Side-chain replacements in a minibinder against a GatB/YqeY domain

The target is a GatB/YqeY domain-containing protein from a Candidatus Parcubacteria bacterium.

Target sequence: MNLKDRIQKDLEAALRRQDKAVVSVLRLLAAAVHNEEIAKGKQQSGLEEGGVLDVVAREAKRRKESIGAYEKGGRADLVEQERAELAILYHYLPEPLDAGALEQLVRAAITETSATSAKDLGKVMVALRPRIAGRADGGVAAELVRKLLSG

Starting binder sequence: SPELERRKEEALRRARELAKEDDAEGYRAAYRVLLRFMKATGTSILDNEAGKAFIKLFKKEERALARAAQ

A model of the two together, with the target as the first chain:
């Protein structure tokens, strides 16, 4: 069962169970997938698995950004709500990279690109991006790259 | 299925053990166990045991990280 079908199956089950939190997230996710299909001219064929994954990752990133903003604004009530939504979205993403695994990938990308200084950040990120998509935050990865290139 | 239920019970037991230190690293290890189980078996986020435990542990990791940042 592909990712899109699993999202739809879970939404239908959440509606039958009246699980309001899961329904809310999965309705938004299903709409985001549909909108991306329209934008890409894929209404009949549907998005490829990677395209659906990109949509889920984009929605998860928006929750992470909202959490950061609400924490800075002292809105613990909204942080809790966003955390629950983020957890639901993470269920559909590839296994998150832990800090050690992310560091290994970063060091490999630095080696592969022969990067030696902060000037090389861009080429390291180009090499790194496909390996961390959906599994780690690009900003966190860039910070780690910058740190390792300046040390 | 009986095999699926056995695998779920093992994943939940492992997650509890990893979470007993009440820190962000333990919670992350714990919810990753549940996430791996659910993905490997096709278990829904709606599962009353694995899905609920995953969401709870994920929120606990975030709380622990927020505490450490203060």
């Amino acid at each position: 069962m592909n990712l899109k079908d699993r999202i739809q199956k879970d939404l239908e089950a959440a509606l039958r169970r009246q699980d309001k939190a899961v329904v809310s997230v999965l309705r938004l996710l299903a709409a985001a997938v549909h909108n991306e299909e329209i934008a890409k001219g894929k209404q009949q064929s549907g998005l490829e698995e990677g395209g659906v994954l990109d949509v889920v990752a984009r929605e998860a990133k928006r929750r992470k950004e909202s959490i950061g903003a609400y924490e800075k604004g002292g809105r613990a009530d909204l942080v809790e709500q966003e955390r629950a939504e983020l957890a639901i979205l993470y269920h559909y993403l590839p296994e998150p990279l832990d800090a050690g695994a992310l560091e290994q990938l970063v060091r490999a990308a630095i080696t592969e690109t022969s990067a030696t200084s902060a000037k090389d950040l861009g080429k390291v990120m180009v090499a790194l991006r496909p390996r961390i998509a959906g599994r780690a935050d690009g900003g966190v990865a860039a910070e780690l790259v910058r740190k390792l290139l300046s040390g | 299925s009986p095999e699926l239920e056995r695998r779920k019970e093992e994943a939940l037991r492992r997650a509890r053990e990893l979470a007993k230190e009440d820190d962000a690293e333990g919670y992350r290890a714990a919810y990753r166990v549940l996430l791996r189980f659910m993905k490997a078996t096709g278990t829904s986020i709606l599962d009353n045991e694995a899905g609920k435990a995953f969401i709870k542990l994920f929120k606990k990791e975030e709380r622990a990280l927020a505490r450490a940042a203060q």

All structures and changes in binding described here are computed predictions, not laboratory measurements.

The first mutant is K39N+L46I+F54Y. Binder K39 hydrogen-bonds to the backbone of target H91 and L93, and binder F54 rests against H91. L46, in a binder loop, lies against target D10, A13, A14, D19 and V22, with a backbone hydrogen bond to R17. The mutant greatly underperforms the starting design in silico, so the start remains the running best. No reliable complex is predicted. Asparagine may be too short to reach the target backbone, but any of the replacements could be responsible.

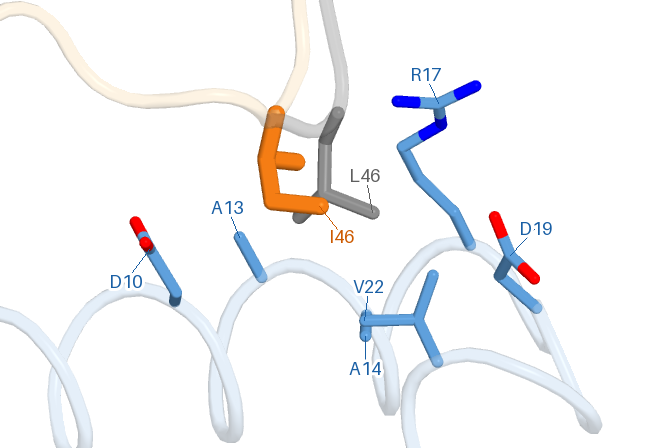
L46I beside target D10, A13, A14, R17, D19 and V22, with the old side chain gray, the new one orange and target residues blue. The close-ups each come from a single predicted structure, whose polar contacts are dashed; a bond that most other predictions lack is treated as absent in the text.

A68L enlarges a residue of binder helix 3 that has no lasting contact with the target. This mutant is expected to be a weaker binder. Leucine finds no partner either, and binder L35 loses its contact with target H91, which suggests an indirect effect.

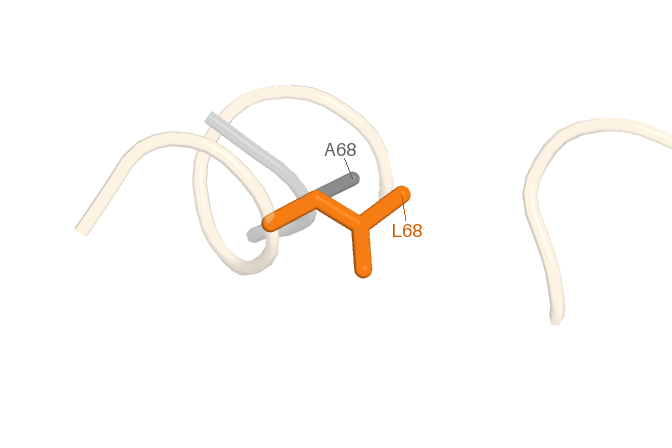
A68L, with no target residue near enough to show.

In I45Y+F54Y+E62D, tyrosines replace two binder residues that lean on target H91, while aspartate shortens E62, which touches target R83 and hydrogen-bonds to it through the binder backbone. Predicted binding is much weaker. The binder cannot be placed with confidence, possibly because the larger, more polar rings crowd the histidine.

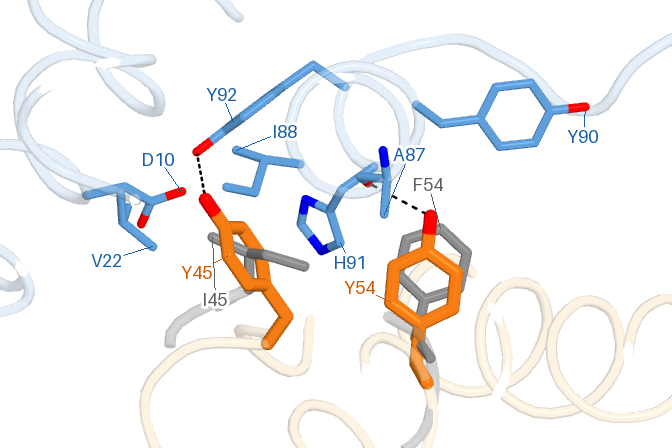
I45Y+F54Y near target D10, V22, A87, I88, Y90, H91 and Y92.

R32F removes an arginine of binder helix 2 that lies along target E95 and forms a salt bridge with it. In silico, the mutant underperforms by a wide margin. It has no dependable docked position, so the starting design may rely on that charge pair to hold its orientation.

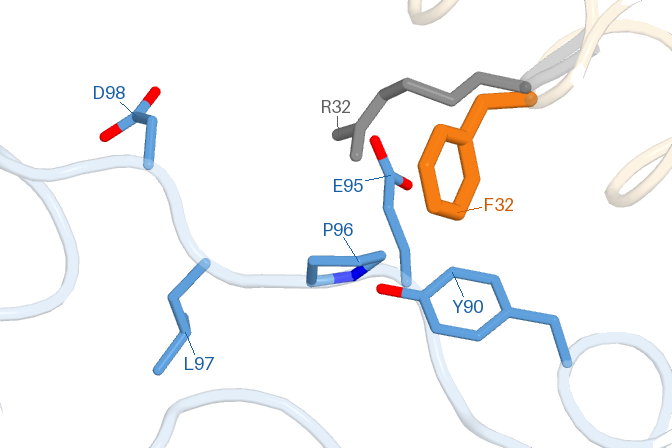
R32F with target Y90, E95, P96, L97 and D98.

S44P+F58L+A66E alters binder F58, which covers target L86, A87 and Y90, and two peripheral residues: S44 grazes target D10 and H91, and A66 grazes target E71 and R83. A much weaker binder is expected. No convincing complex emerges, leaving the cause open, although proline could restrict the loop that carries binder I45 and L46.

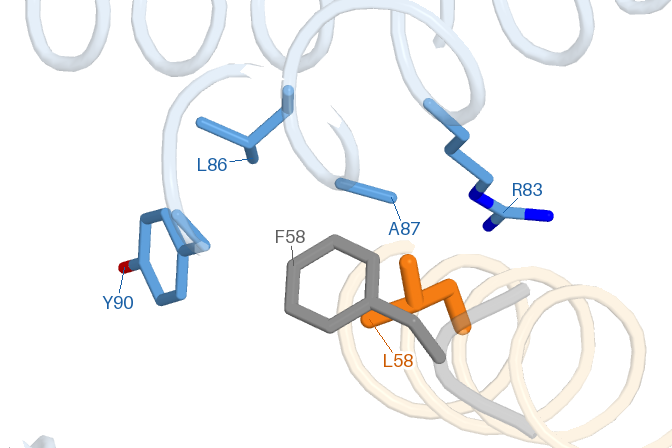
F58L, overlaid on the earlier design's pose, with target R83, L86, A87 and Y90.

S44Q+I55E+K59N changes the same peripheral serine along with binder I55, which sits on target A87, and K59, which lies across target R83 and A84. It falls far behind the running best in silico, with no reliable binding geometry. A plausible cost is placing a charged glutamate against an alanine, whose methyl group cannot compensate for lost water.

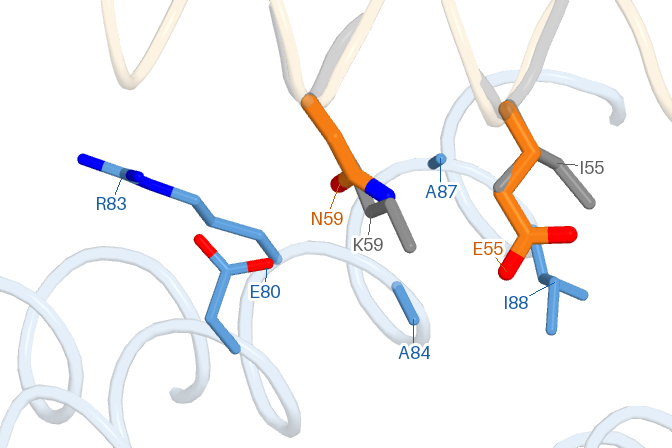
I55E+K59N, overlaid on the earlier design's pose, with target E80, R83, A84, A87 and I88.

L35N+F58V+K59M involves both contacting helices of the binder. L35 touches target H91, F58 covers target L86, A87 and Y90, and K59 meets target R83 and A84. The mutant outperforms the start in silico and becomes the running best, carrying all three replacements forward. Binder N35 hydrogen-bonds to the backbone and side chain of target H91. V58 keeps target A87 and Y90, M59 keeps the lysine's partners, and binder L46 now also rests against target R17. The new hydrogen bonds may help, as may removing a positive charge beside target R83, but their contributions cannot be separated.

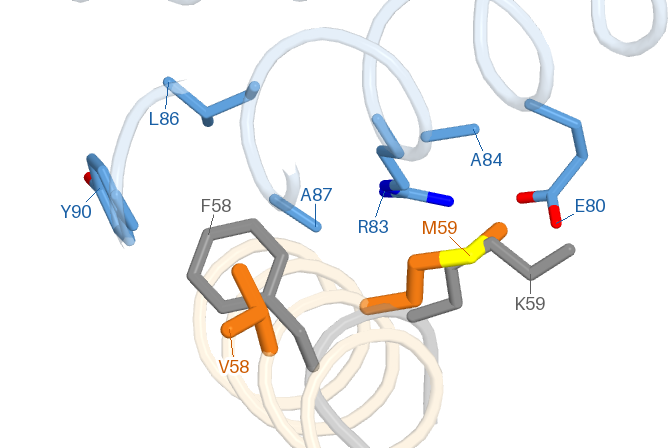
F58V+K59M against target E80, R83, A84, L86, A87 and Y90.

K20E reverses a charge on binder helix 1, at a position with no persistent target contact. The result is expected to be a far weaker binder. E20 also stays clear of the target. Elsewhere, binder R36 gains packing against target E95, and binder L46 loses its backbone hydrogen bond to target R17. These small shifts do not readily explain so large a loss.

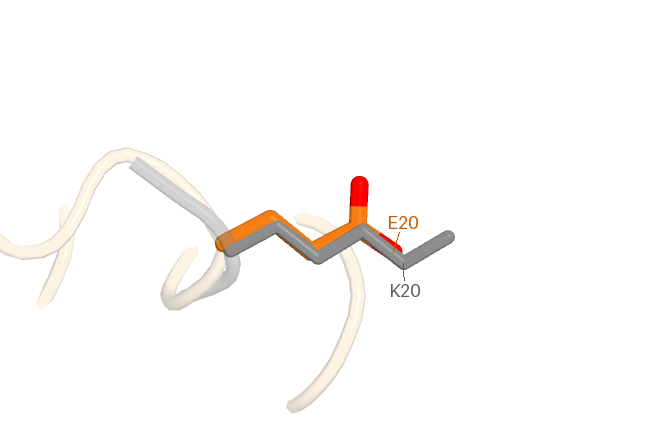
K20E, with the old binder overlaid on the new pose and no target residue in range.

K39Y+L46E+R63Q replaces the binder lysine that bonds to the backbone of target H91 and L93, the leucine lodged among target A13, A14, R17, D19 and V22, and an arginine that pairs with target E80 while lying against the like-charged R83. The mutant underperforms severely in silico and yields no trustworthy complex. Disturbing hydrogen bonds, nonpolar packing and a salt bridge together probably leaves too little support.

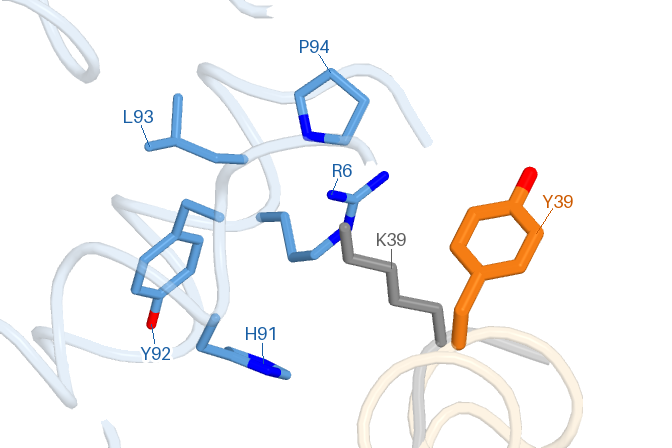
K39Y, overlaid on the earlier design's pose, with target R6, H91, Y92, L93 and P94.

In M38T+F54V+M59L, the outgoing binder residues touch target H91 (M38), Y90 and H91 (F54), and R83 and A84 (M59). Weaker binding is predicted. The binder docks differently, with T38 against target R6, V54 against Y90 alone and L59 only brushing R83. The smaller side chains at 38 and 54 may no longer enclose the histidine.

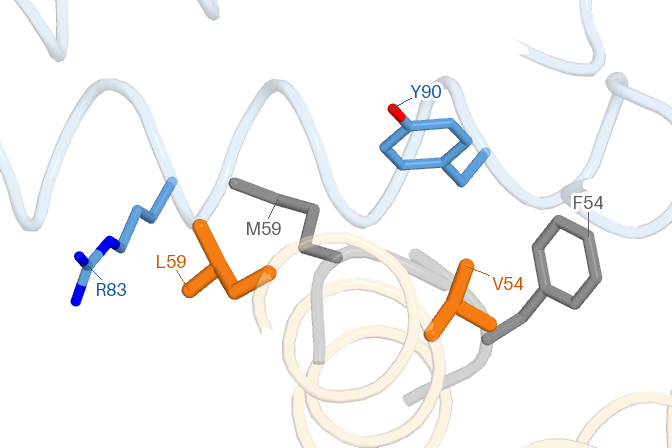
F54V+M59L with target R83 and Y90, the old binder overlaid on the new pose.

M38N changes only the binder methionine that rests on target H91. It underperforms the running best in silico. Asparagine does hydrogen-bond to H91, but the binder adopts a different orientation. A polar contact here seems a poor substitute for the packing of a long, flexible, nonpolar side chain.

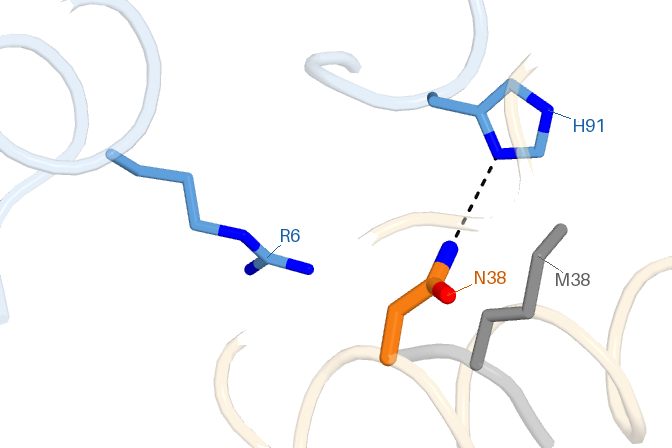
M38N with target R6 and H91.

I45F puts an aromatic ring in the binder loop, where isoleucine contacts target H91. This is expected to be a much weaker binder. F45 makes no lasting target contact, and the binder shifts. Salt bridges appear from binder R32 to target E95 and from binder E62 to target K64, and binder L46 reaches target I88. However, binder N35 loses its hydrogen bond to the H91 side chain, and K39 releases the backbone of target H91 and L93. The ring probably does not fit, and the contacts gained appear to be worth less than those lost.

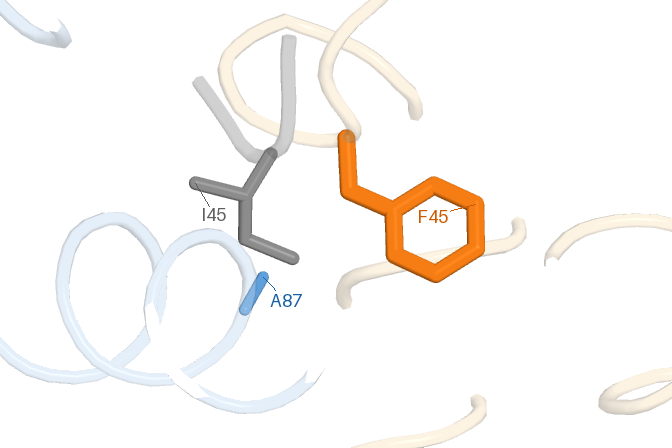
I45F with target A87, the old binder overlaid on the new pose.

R32F is now made in the background of L35N+F58V+K59M, where binder R32 lies against target E95. The mutant outperforms the running best in silico, and F32 is carried forward. Its ring also packs against E95, presumably along the glutamate's methylene groups. Arginine forms a salt bridge in the starting design but not in this background, which may explain why the same replacement is costly there and useful here.

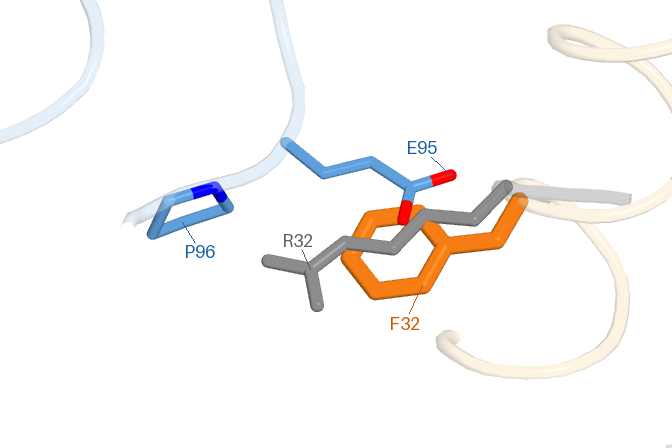
R32F with target E95 and P96.

N35S+V58N+R63D alters binder N35, which hydrogen-bonds to target H91, V58, which sits on target A87 and Y90, and R63, which pairs with target E80 and touches R83. Predicted binding drops sharply, and no well-defined complex is found. Each replacement has a possible cost: serine has less reach, asparagine brings polarity to a nonpolar contact, and aspartate could repel E80.

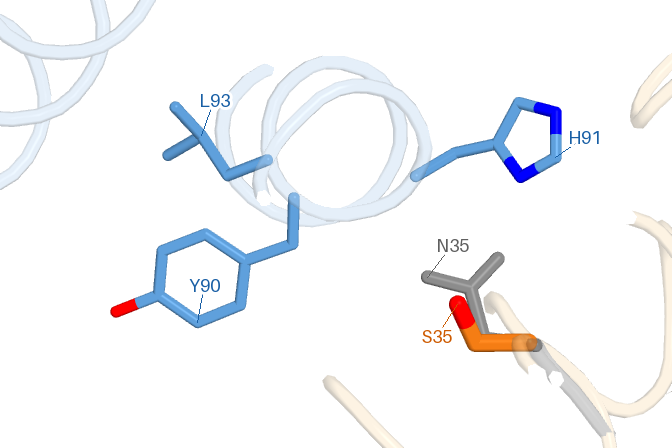
N35S, overlaid on the earlier design's pose, with target Y90, H91 and L93.

R28F+Y31V+M38D lies wholly within binder helix 2, where R28 has no regular partner, Y31 meets target Y90 and M38 meets target H91. The mutant greatly underperforms in silico, and its placement on the target is uncertain. Aspartate at 38 is a reasonable suspect, given the result for M38N, although losing the ring at 31 may also matter.

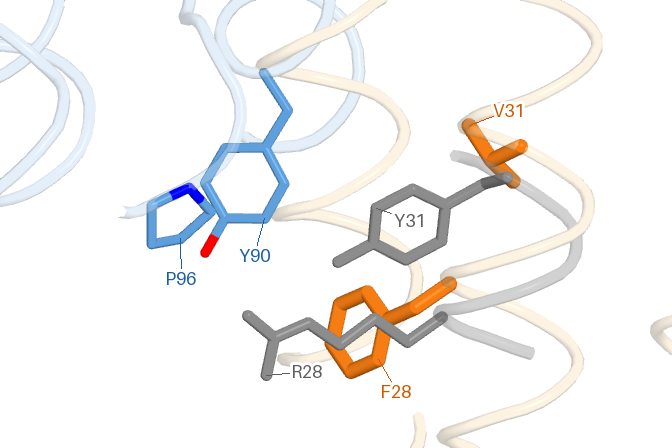
R28F+Y31V, overlaid on the earlier design's pose, with target Y90 and P96.

A24P replaces an alanine of binder helix 2 that makes no sustained target contact. A far weaker binder is expected. Proline makes no such contact either, so the interface offers no explanation. Its constrained backbone might alter how the helix sits within the binder.

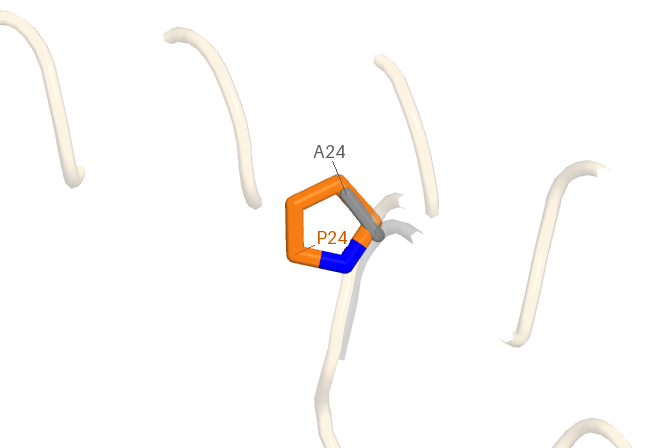
A24P, with no target residue close enough to draw.

Y31F+F32L+E62R changes binder Y31, which touches target Y90, F32, which touches target E95, and E62, which lies against target R83 and L86 and forms a salt bridge with R83. The mutant performs about equally in silico, and the running best is retained. All three new side chains keep the old packing partners. The salt bridge to R83 disappears, while binder R36 gains packing on target E95. These positions seem tolerant as long as packing survives, though gains and losses could be cancelling.

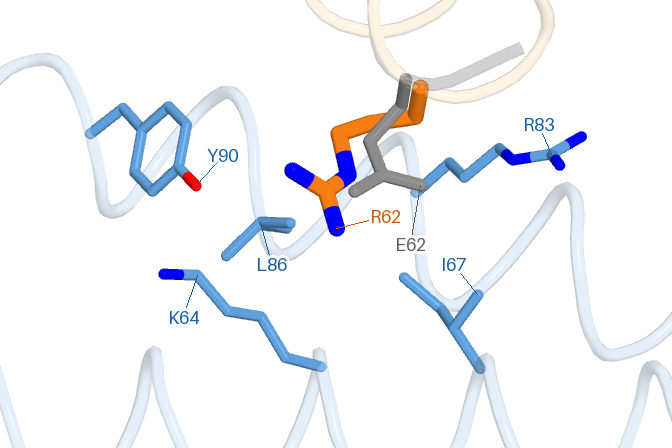
E62R with target K64, I67, R83, L86 and Y90.

G42A+S44W+M59I enlarges two binder loop residues, G42 skimming target R6 and S44 skimming target D10, and replaces the methionine on target R83 and A84. It is expected to bind much more weakly, and no credible docked structure results. The loop may need glycine's flexibility or lack room for tryptophan, and branched isoleucine may fit less well than methionine.

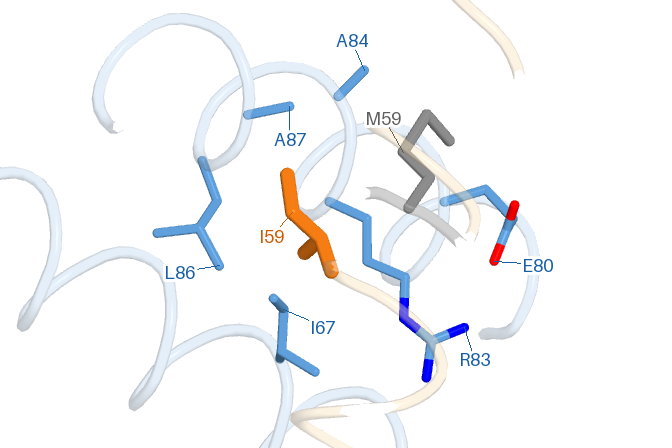
M59I, overlaid on the earlier design's pose, with target I67, E80, R83, A84, L86 and A87.

N35H+R36L+M59W replaces the binder asparagine bonded to target H91, the arginine paired with target E95, and the methionine against target R83 and A84. In silico it underperforms heavily, without a reliable complex. Leucine cannot keep the salt bridge, and the new rings may be too bulky for their sites.

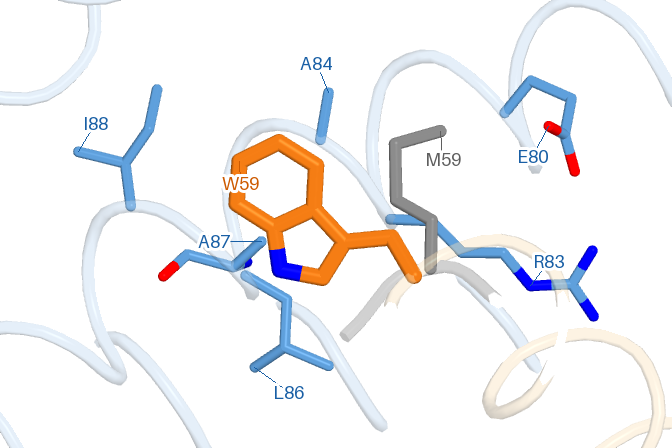
M59W, overlaid on the earlier design's pose, with target E80, R83, A84, L86, A87 and I88.

The best design overall is R32F+L35N+F58V+K59M. Its interface is predicted with confidence, and it is expected to be a much stronger binder than the start.

Final binder sequence: SPELERRKEEALRRARELAKEDDAEGYRAAYFVLNRFMKATGTSILDNEAGKAFIKLVMKEERALARAAQ

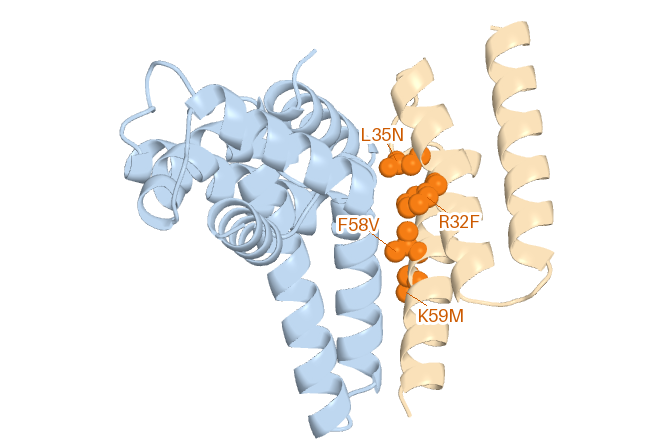
The whole final complex, with the target pale blue, the binder pale orange and side chains that differ from the start as orange spheres.

The predictions favor a binder that surrounds target H91. Binder M38, I45 and F54 supply nonpolar packing, N35 hydrogen-bonds to the histidine, and K39 reaches the backbone of target H91 and L93. Single replacements argue against a short polar residue at 38 or an aromatic ring at 45. The evidence for the others comes only from combined changes.

Around this center, the favored design sets binder L46 against the target patch from A13 to V22, and lays binder Y31, I55, V58 and M59 along the target helix from R83 to Y90, using an aromatic ring at 31 and medium-sized nonpolar side chains at the rest. Binder R36, E62 and R63 pair with target E95, R83 and E80, respectively, although the E62 pair appears dispensable in one combination. Phenylalanine at binder position 32 is favored with L35N+F58V+K59M in place, but not in the starting design.

The predictions disfavor combinations that put acidic residues on the nonpolar contacts, give up the arginines at binder positions 36 or 63, or remodel the binder loop from 42 to 46. They also disfavor K20E, A24P and A68L, so a binder position without target contacts cannot be assumed free to change.